The target is a transcriptional regulator of the HxlR family from Cyanobacteriota.

Target sequence: MQLSQSRNLPKKIPASQPTVAHIVEHTLGCKWMLEVLRLIRQGINRPGAMTRATEGLTTKVLNERLVDLVNFGIVEKVAYPEIPPRVEYKLTAFGSRFVEILDMIDDLEEYCQSRL

Starting minibinder: GDDDEDEAEIRKFLSKLFSKLFALELASSGDSDYSKSAFIRLFANKSTARALIKAIKGNSDGSAKFKRVILRLLLNLLEKFLDARRQRRARRQ

Backbone model:
């Protein structure tokens, strides 16, 4: 056992946090990800309610998407101190900015289809 | 006419989108607003960005696919600019 060490020796530097580009590619490349985001934006933000509202979305897939969204910082998991406990997923400030960008791209697509 | 109206609307869209993309990147890094203005000036050939968007529109109608292509192109430009800016800051030290 080391008796003292005034400096922290770095181990391996962990993998960098995901870039915005990586978050975009993963979010838009995974089935159900946009649907899960839409449900959360509509206030359908409890896991059981999400699966009930979306035919074909299994609990397993939903949990994988929610883990990814939390890890990206797009949503946060909020546990309420109730009996039984209630868990909800809500957009973060970063997540709200992210979905605004997605909405703008939707607007561009509509514009291009109607004019260009 | 029609091309002038479409160009003006696409230019407004791109200015807003780049501002929001910068804000998203700054939320993770904390960089200054000067970098945004310099990026717009250096790559503000919006006709080039508009031409790329028009070419992409002709190739795809998928909603998620369309978004991925558009955002990949725009984010690549931003990342290259920010990398160059970081290199200049490192040399000044």
């Amino acid at each position: 056992m080391q008796l003292s060490q005034s400096r922290n020796l770095p181990k391996k530097i962990p993998a960098s946090q995901p870039t915005v580009a990586h978050i975009v590619e993963h979010t838009l490349g995974c089935k159900w990800m946009l649907e899960v985001l839409r449900l959360i934006r509509q206030g359908i933000n409890r896991p059981g309610a999400m699966t009930r509202a979306t035919e074909g979305l299994t609990t397993k897939v939903l949990n994988e998407r929610l883990v990814d969204l939390v890890n990206f910082g797009i949503v946060e998991k909020v546990a309420y101190p109730e009996i039984p406990p209630r868990v909800e997923y809500k957009l973060t400030a970063f997540g709200s900015r992210f979905v605004e960008i997605l909405d703008m791209i939707d607007d561009l697509e509509e514009y291009c289809q109607s004019r260009l | 006419g029609d091309d002038d109206e479409d160009e003006a609307e696409i230019r407004k869209f791109l200015s807003k989108l780049f501002s929001k993309l910068f804000a998203l990147e700054l939320a993770s890094s904390g960089d200054s607003d000067y970098s945004k203005s310099a990026f717009i000036r250096l790559f503000a050939n919006k006709s080039t960005a508009r031409a790329l968007i028009k070419a992409i529109k002709g190739n795809s109608d998928g909603s998620a696919k369309f978004k991925r292509v558009i955002l990949r192109l725009l984010l690549n430009l931003l990342e290259k600019f920010l990398d160059a800016r970081r290199q200049r800051r490192a040399r000044r030290q």

All structures and binding effects here are computed, and would take experiments to confirm.

Swap in D6→Y and L24→E, and the binder is predicted to end up far weaker. In the starting design, D6 pairs with target R115 and hydrogen-bonds to Y111, while L24 nestles among target V20, F94, R97, F98 and I101. The variant has no reliable placement, but a charge in that largely oily patch is a plausible cause.

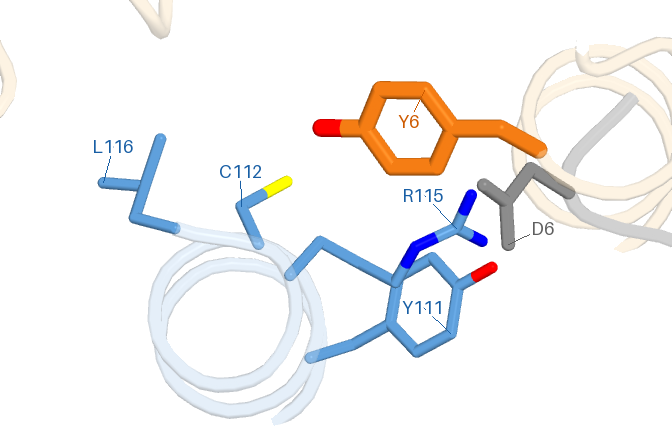
D6→Y near target Y111, R115 and L116, with the old side chain gray, the new one orange and target residues blue. The close-ups each come from a single predicted structure, whose polar contacts are dashed; the discussion ignores those that don't recur across predictions.

Bottom line on D6→E with G62→I: much poorer predicted binding. Glutamate keeps the charge facing target R115, and the binder's loop glycine only grazes target E109. The variant cannot be placed reliably, and the old contacts do not explain why.

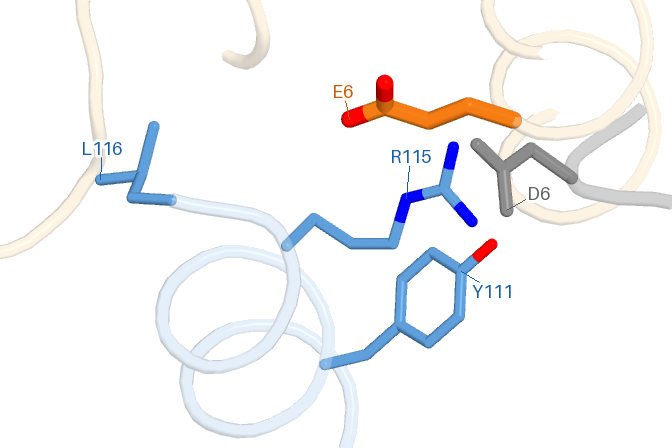
D6→E near target Y111, R115 and L116.

If E9→D, K20→L, K57→R and D61→E are made, binding is likely to be far poorer. Binder E9 rests on target Y111, K57 on L116 and D61 just reaches E109, while K20 pairs with target E100 and lies across I101 and M104. No dependable pose emerges to show which mutation matters.

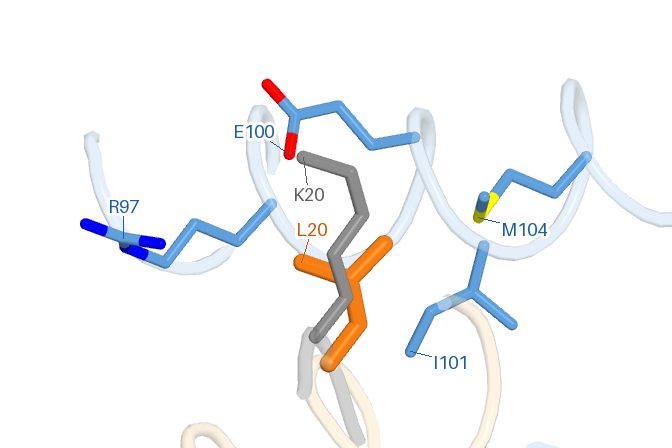
K20→L near target E100, I101 and M104.

The modeled complex suggests that A23→D with D61→G greatly tightens binding, and this variant becomes the current lead. Position 23 has no steady contact before or after, and position 61 still only brushes target E109. Removing an acid near that glutamate may ease repulsion. Elsewhere, binder S28 gains a hydrogen bond to the target's P18 backbone, and binder L71 leaves I101.

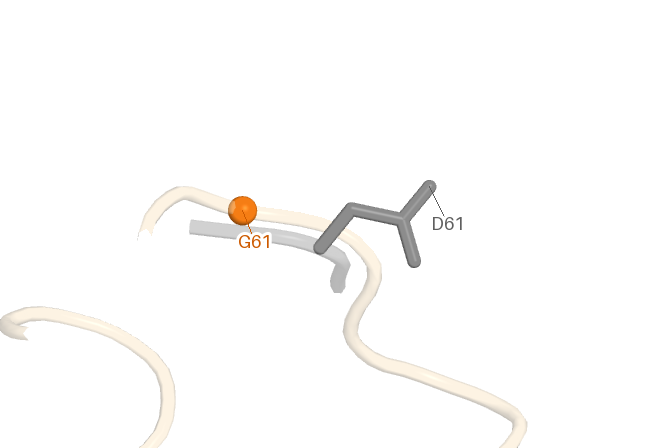
D61→G, with no target residue near enough to draw.

For the D6→P, L24→Q and R68→M variant, predicted binding is much worse, with no trustworthy pose. The mutations remove the salt bridges from binder D6 to target R115 and from binder R68 to target E25. They also put a polar amide against the target's F94, F98 and I101, which probably suits that patch poorly.

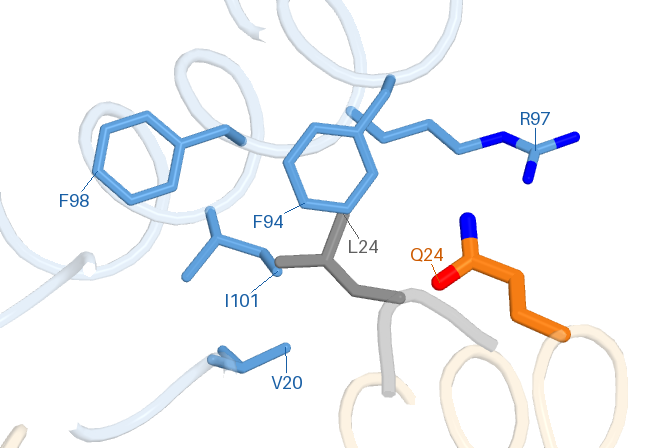
L24→Q, laid onto the earlier design's pose, near target F94, F98 and I101.

Swap in D23→W and L75→Y, and the model gives a much weaker binder. The tryptophan finds a new contact with target R97. The tyrosine keeps the leucine's contacts with target V20 and A21 but loses V24, suggesting that the ring fits this small-residue surface badly. Binder S28 also loses its hydrogen bond to P18.

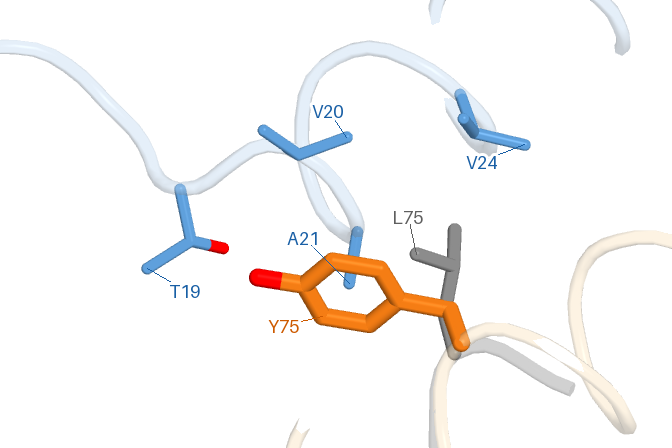
L75→Y near target V20, A21 and V24.

Bottom line on D6→I, E25→V and S28→H: improved predicted binding, and all three carry forward. Binder I6 trades polar bonds for packing against target R115 and L116. Binder V25 still meets V20, now as a nonpolar partner. Binder H28 keeps the serine's P18 hydrogen bond and F94 contact, and also reaches target Q17 and V20. Better coverage of nonpolar surface may explain the gain.

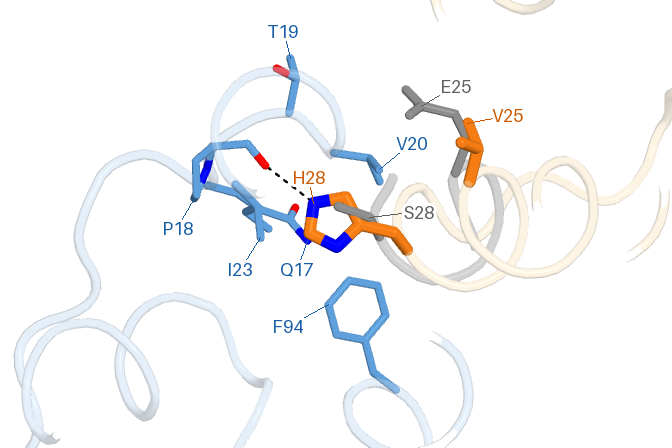
S28→H and E25→V near target Q17, P18, V20 and F94.

If I70→Q and R72→F are made, binding is expected to be poorer than the current lead's. The glutamine gives up the isoleucine's contact with target I105. The phenylalanine lies against target A21 and E25 but cannot replace the arginine's salt bridge to E25. Either loss could contribute.

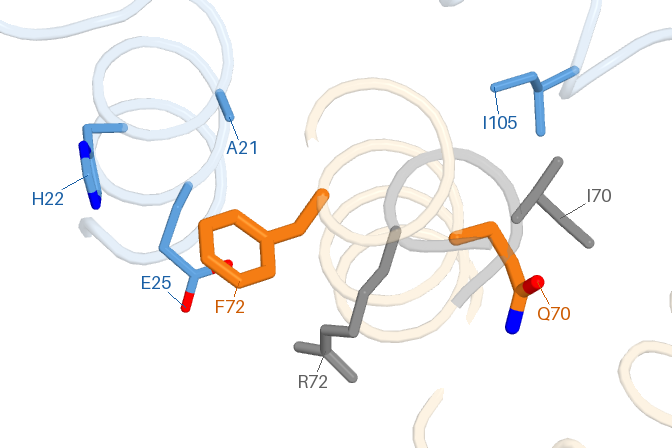
R72→F and I70→Q near target A21, E25 and I105.

The modeled complex suggests that I6→V, V25→D and A27→G loosen binding. Binder V6 still touches target R115 and L116, D25 sets a charge against target V20, and G27 drops a faint contact with R97. Binder H28 loses its hold on P18, V20 and F94, perhaps because glycine destabilizes the helix beside it.

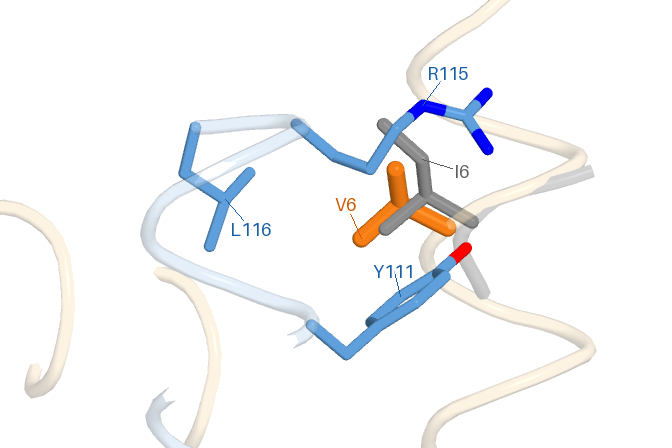
I6→V near target Y111, R115 and L116.

For the L17→I, K20→A, I56→A and G62→D variant, predicted binding is better, making it the current lead. Binder I17 keeps target M104 but leaves I101. Binder A20 still meets both, and the lost E100 salt bridge appears dispensable. Binder A56 stays on C112, and position 62 still skims E109. Trimming side chains may let the first helix settle, since binder I10 and F13 now reach target Y111, and K16 reaches M104.

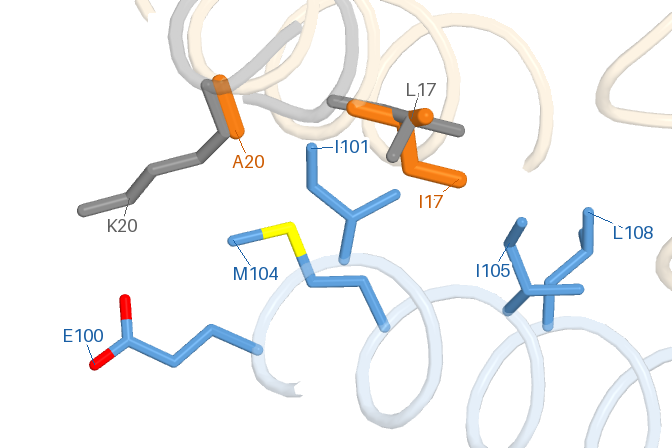
K20→A and L17→I near target E100, I101 and M104.

Swap in E5→W, F13→L, S29→L and L71→T, and the binder is predicted to be far weaker. Binder W5 forfeits the salt bridge to target R115, L13 keeps L108 and Y111 but loses D107, and position 29 stays clear of the target. Binder T71 exchanges target V24 and I105 for L28, plausibly too small and polar to fill the leucine's place. The binder shifts, and its R68 parts from target E25.

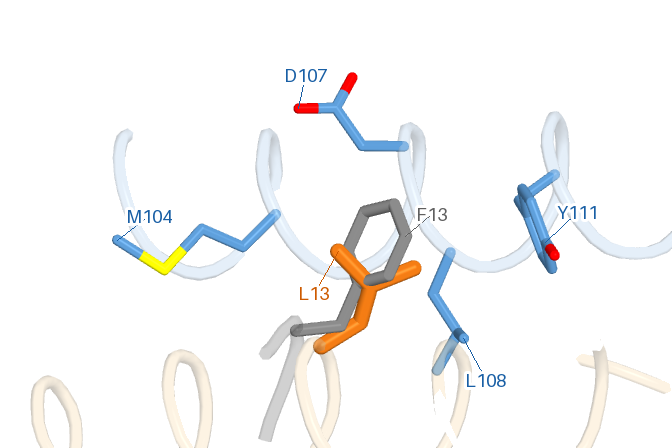
F13→L near target D107, L108 and Y111.

Bottom line on D23→Y, S29→N, A56→L and L75→V: much poorer computed binding. Positions 23 and 29 remain marginal. Binder L56 only grazes target C112, where alanine fit closely, and binder I10 and F13 come off Y111. Like tyrosine earlier, valine at 75 misses target V24, hinting that leucine's shape matters.

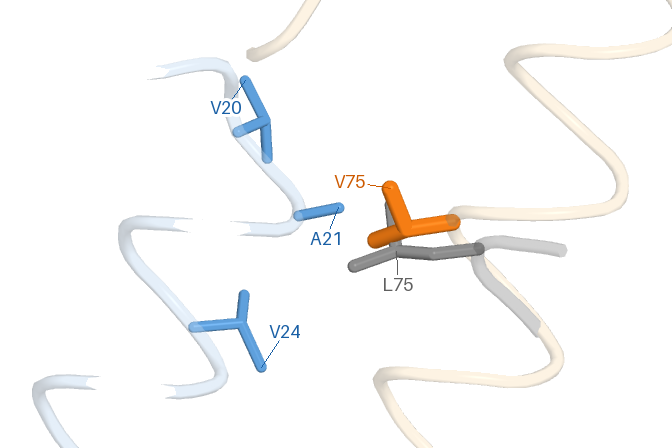
L75→V near target V20, A21 and V24.

If E5→W, L21→M, L24→S and F66→H are made, binding is likely to be far poorer. Binder M21 keeps target I101, but W5 again loses the R115 salt bridge, and S24 hardly reaches the patch that leucine filled. Binder H66 leaves target I105 and L108, touching E109 and C112 instead. The pose shifts, probably because both hydrophobic anchors are weakened.

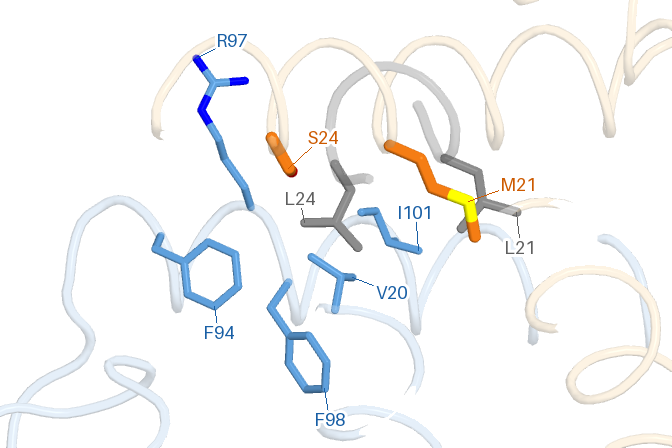
L24→S and L21→M near target F94, F98 and I101.

The modeled complex suggests that A27→D with R91→A leaves binding about the same, so the current lead stays. Binder D27 turns a faint contact with target R97 into a salt bridge, while position 91 has no steady contact either way. An ion pair at the rim may barely repay the cost of shedding water.

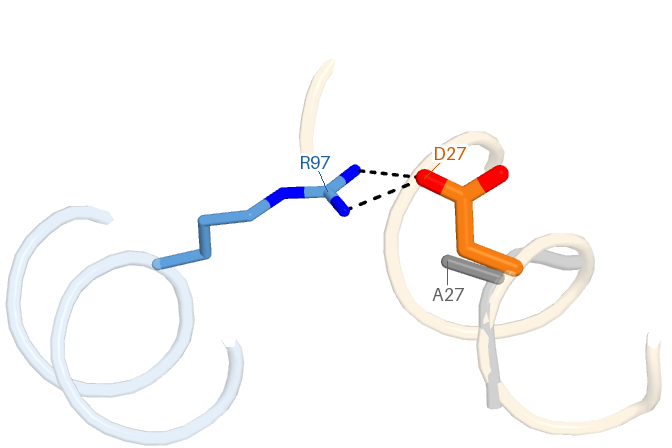
A27→D near target R97.

For the S60→A, A64→L and F66→L variant, predicted binding is much worse. Binder A60 just brushes target Q113, and L64 loses the alanine's light contact with target L28 and L34. Binder L66 keeps E109 but, like histidine, misses I105 and L108, which suggests a need for phenylalanine's large nonpolar ring. The salt bridges from binder E5 and R68 also break.

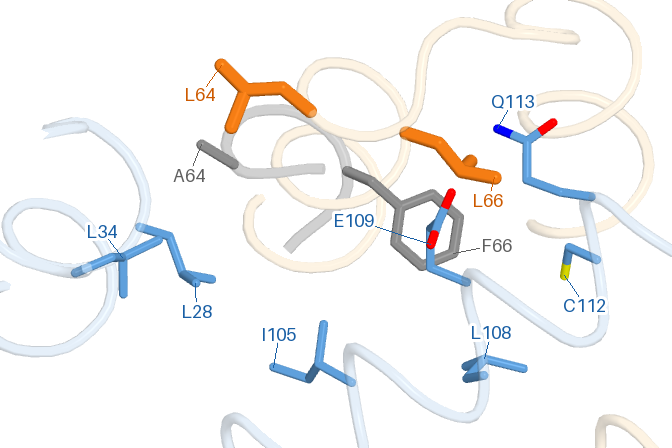
F66→L and A64→L near target L28, L34, I105, L108 and E109.

Swap in D23→S and I70→L, and the model gives a weaker binder. Position 23 still only skirts target R97. Position 70, which by now just grazes target L108, gains contact with I105 as leucine. However, binder F66 loses L108 and E5 loses R115, so the leucine may disturb the surrounding fit.

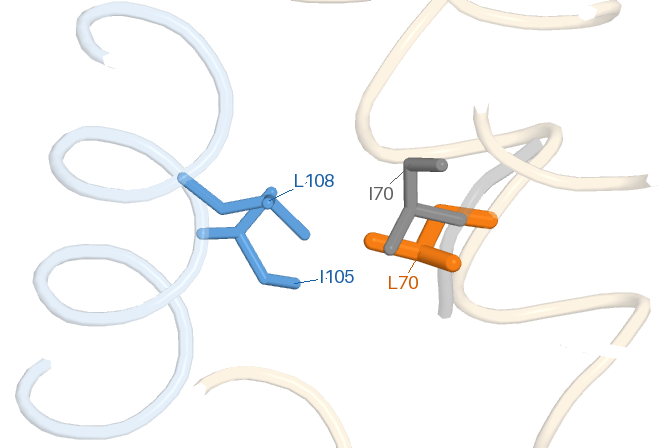
I70→L near target I105 and L108.

The best design comes from the tenth step and is predicted to bind far better than the start. It carries D6→I, L17→I, K20→A, A23→D, E25→V, S28→H, I56→A, D61→G and G62→D.

Final minibinder: GDDDEIEAEIRKFLSKIFSALFDLVLAHSGDSDYSKSAFIRLFANKSTARALIKAAKGNSGDSAKFKRVILRLLLNLLEKFLDARRQRRARRQ

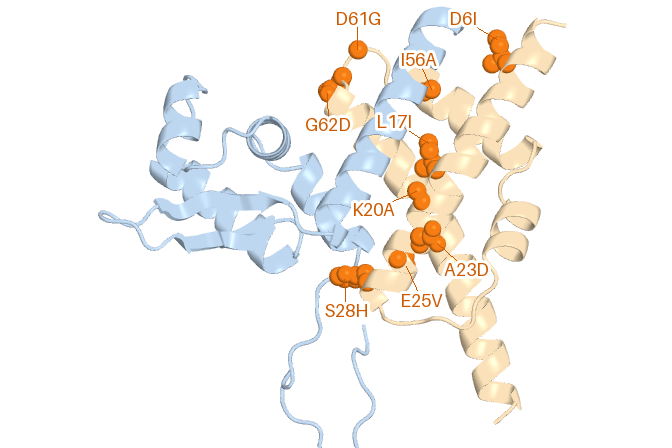
The final complex, with the target pale blue, the binder pale orange and the changed side chains as orange spheres.

Every step combines mutations, so preferences at single positions are inferences. The predictions favor a hydrophobic core: binder L24 against target F94, F98 and I101, F13 on L108 and Y111, F66 on I105 and L108, L71 on V24 and I105, and L75 on V20, A21 and V24. Around it, they favor branched nonpolar residues at binder positions 6 and 25, alanine at 20 and 56, and histidine at 28 beside the target's P18 backbone.

The favored design also keeps salt bridges from binder E5 to target R115, K67 to D106, and R68 and R72 to E25, whereas an extra one to R97 brings no clear predicted gain. The predictions disfavor polar residues at binder positions 24 and 71, smaller side chains at 66, and tyrosine or valine at 75. A new contact seems to be worth little when the core packing suffers alongside it.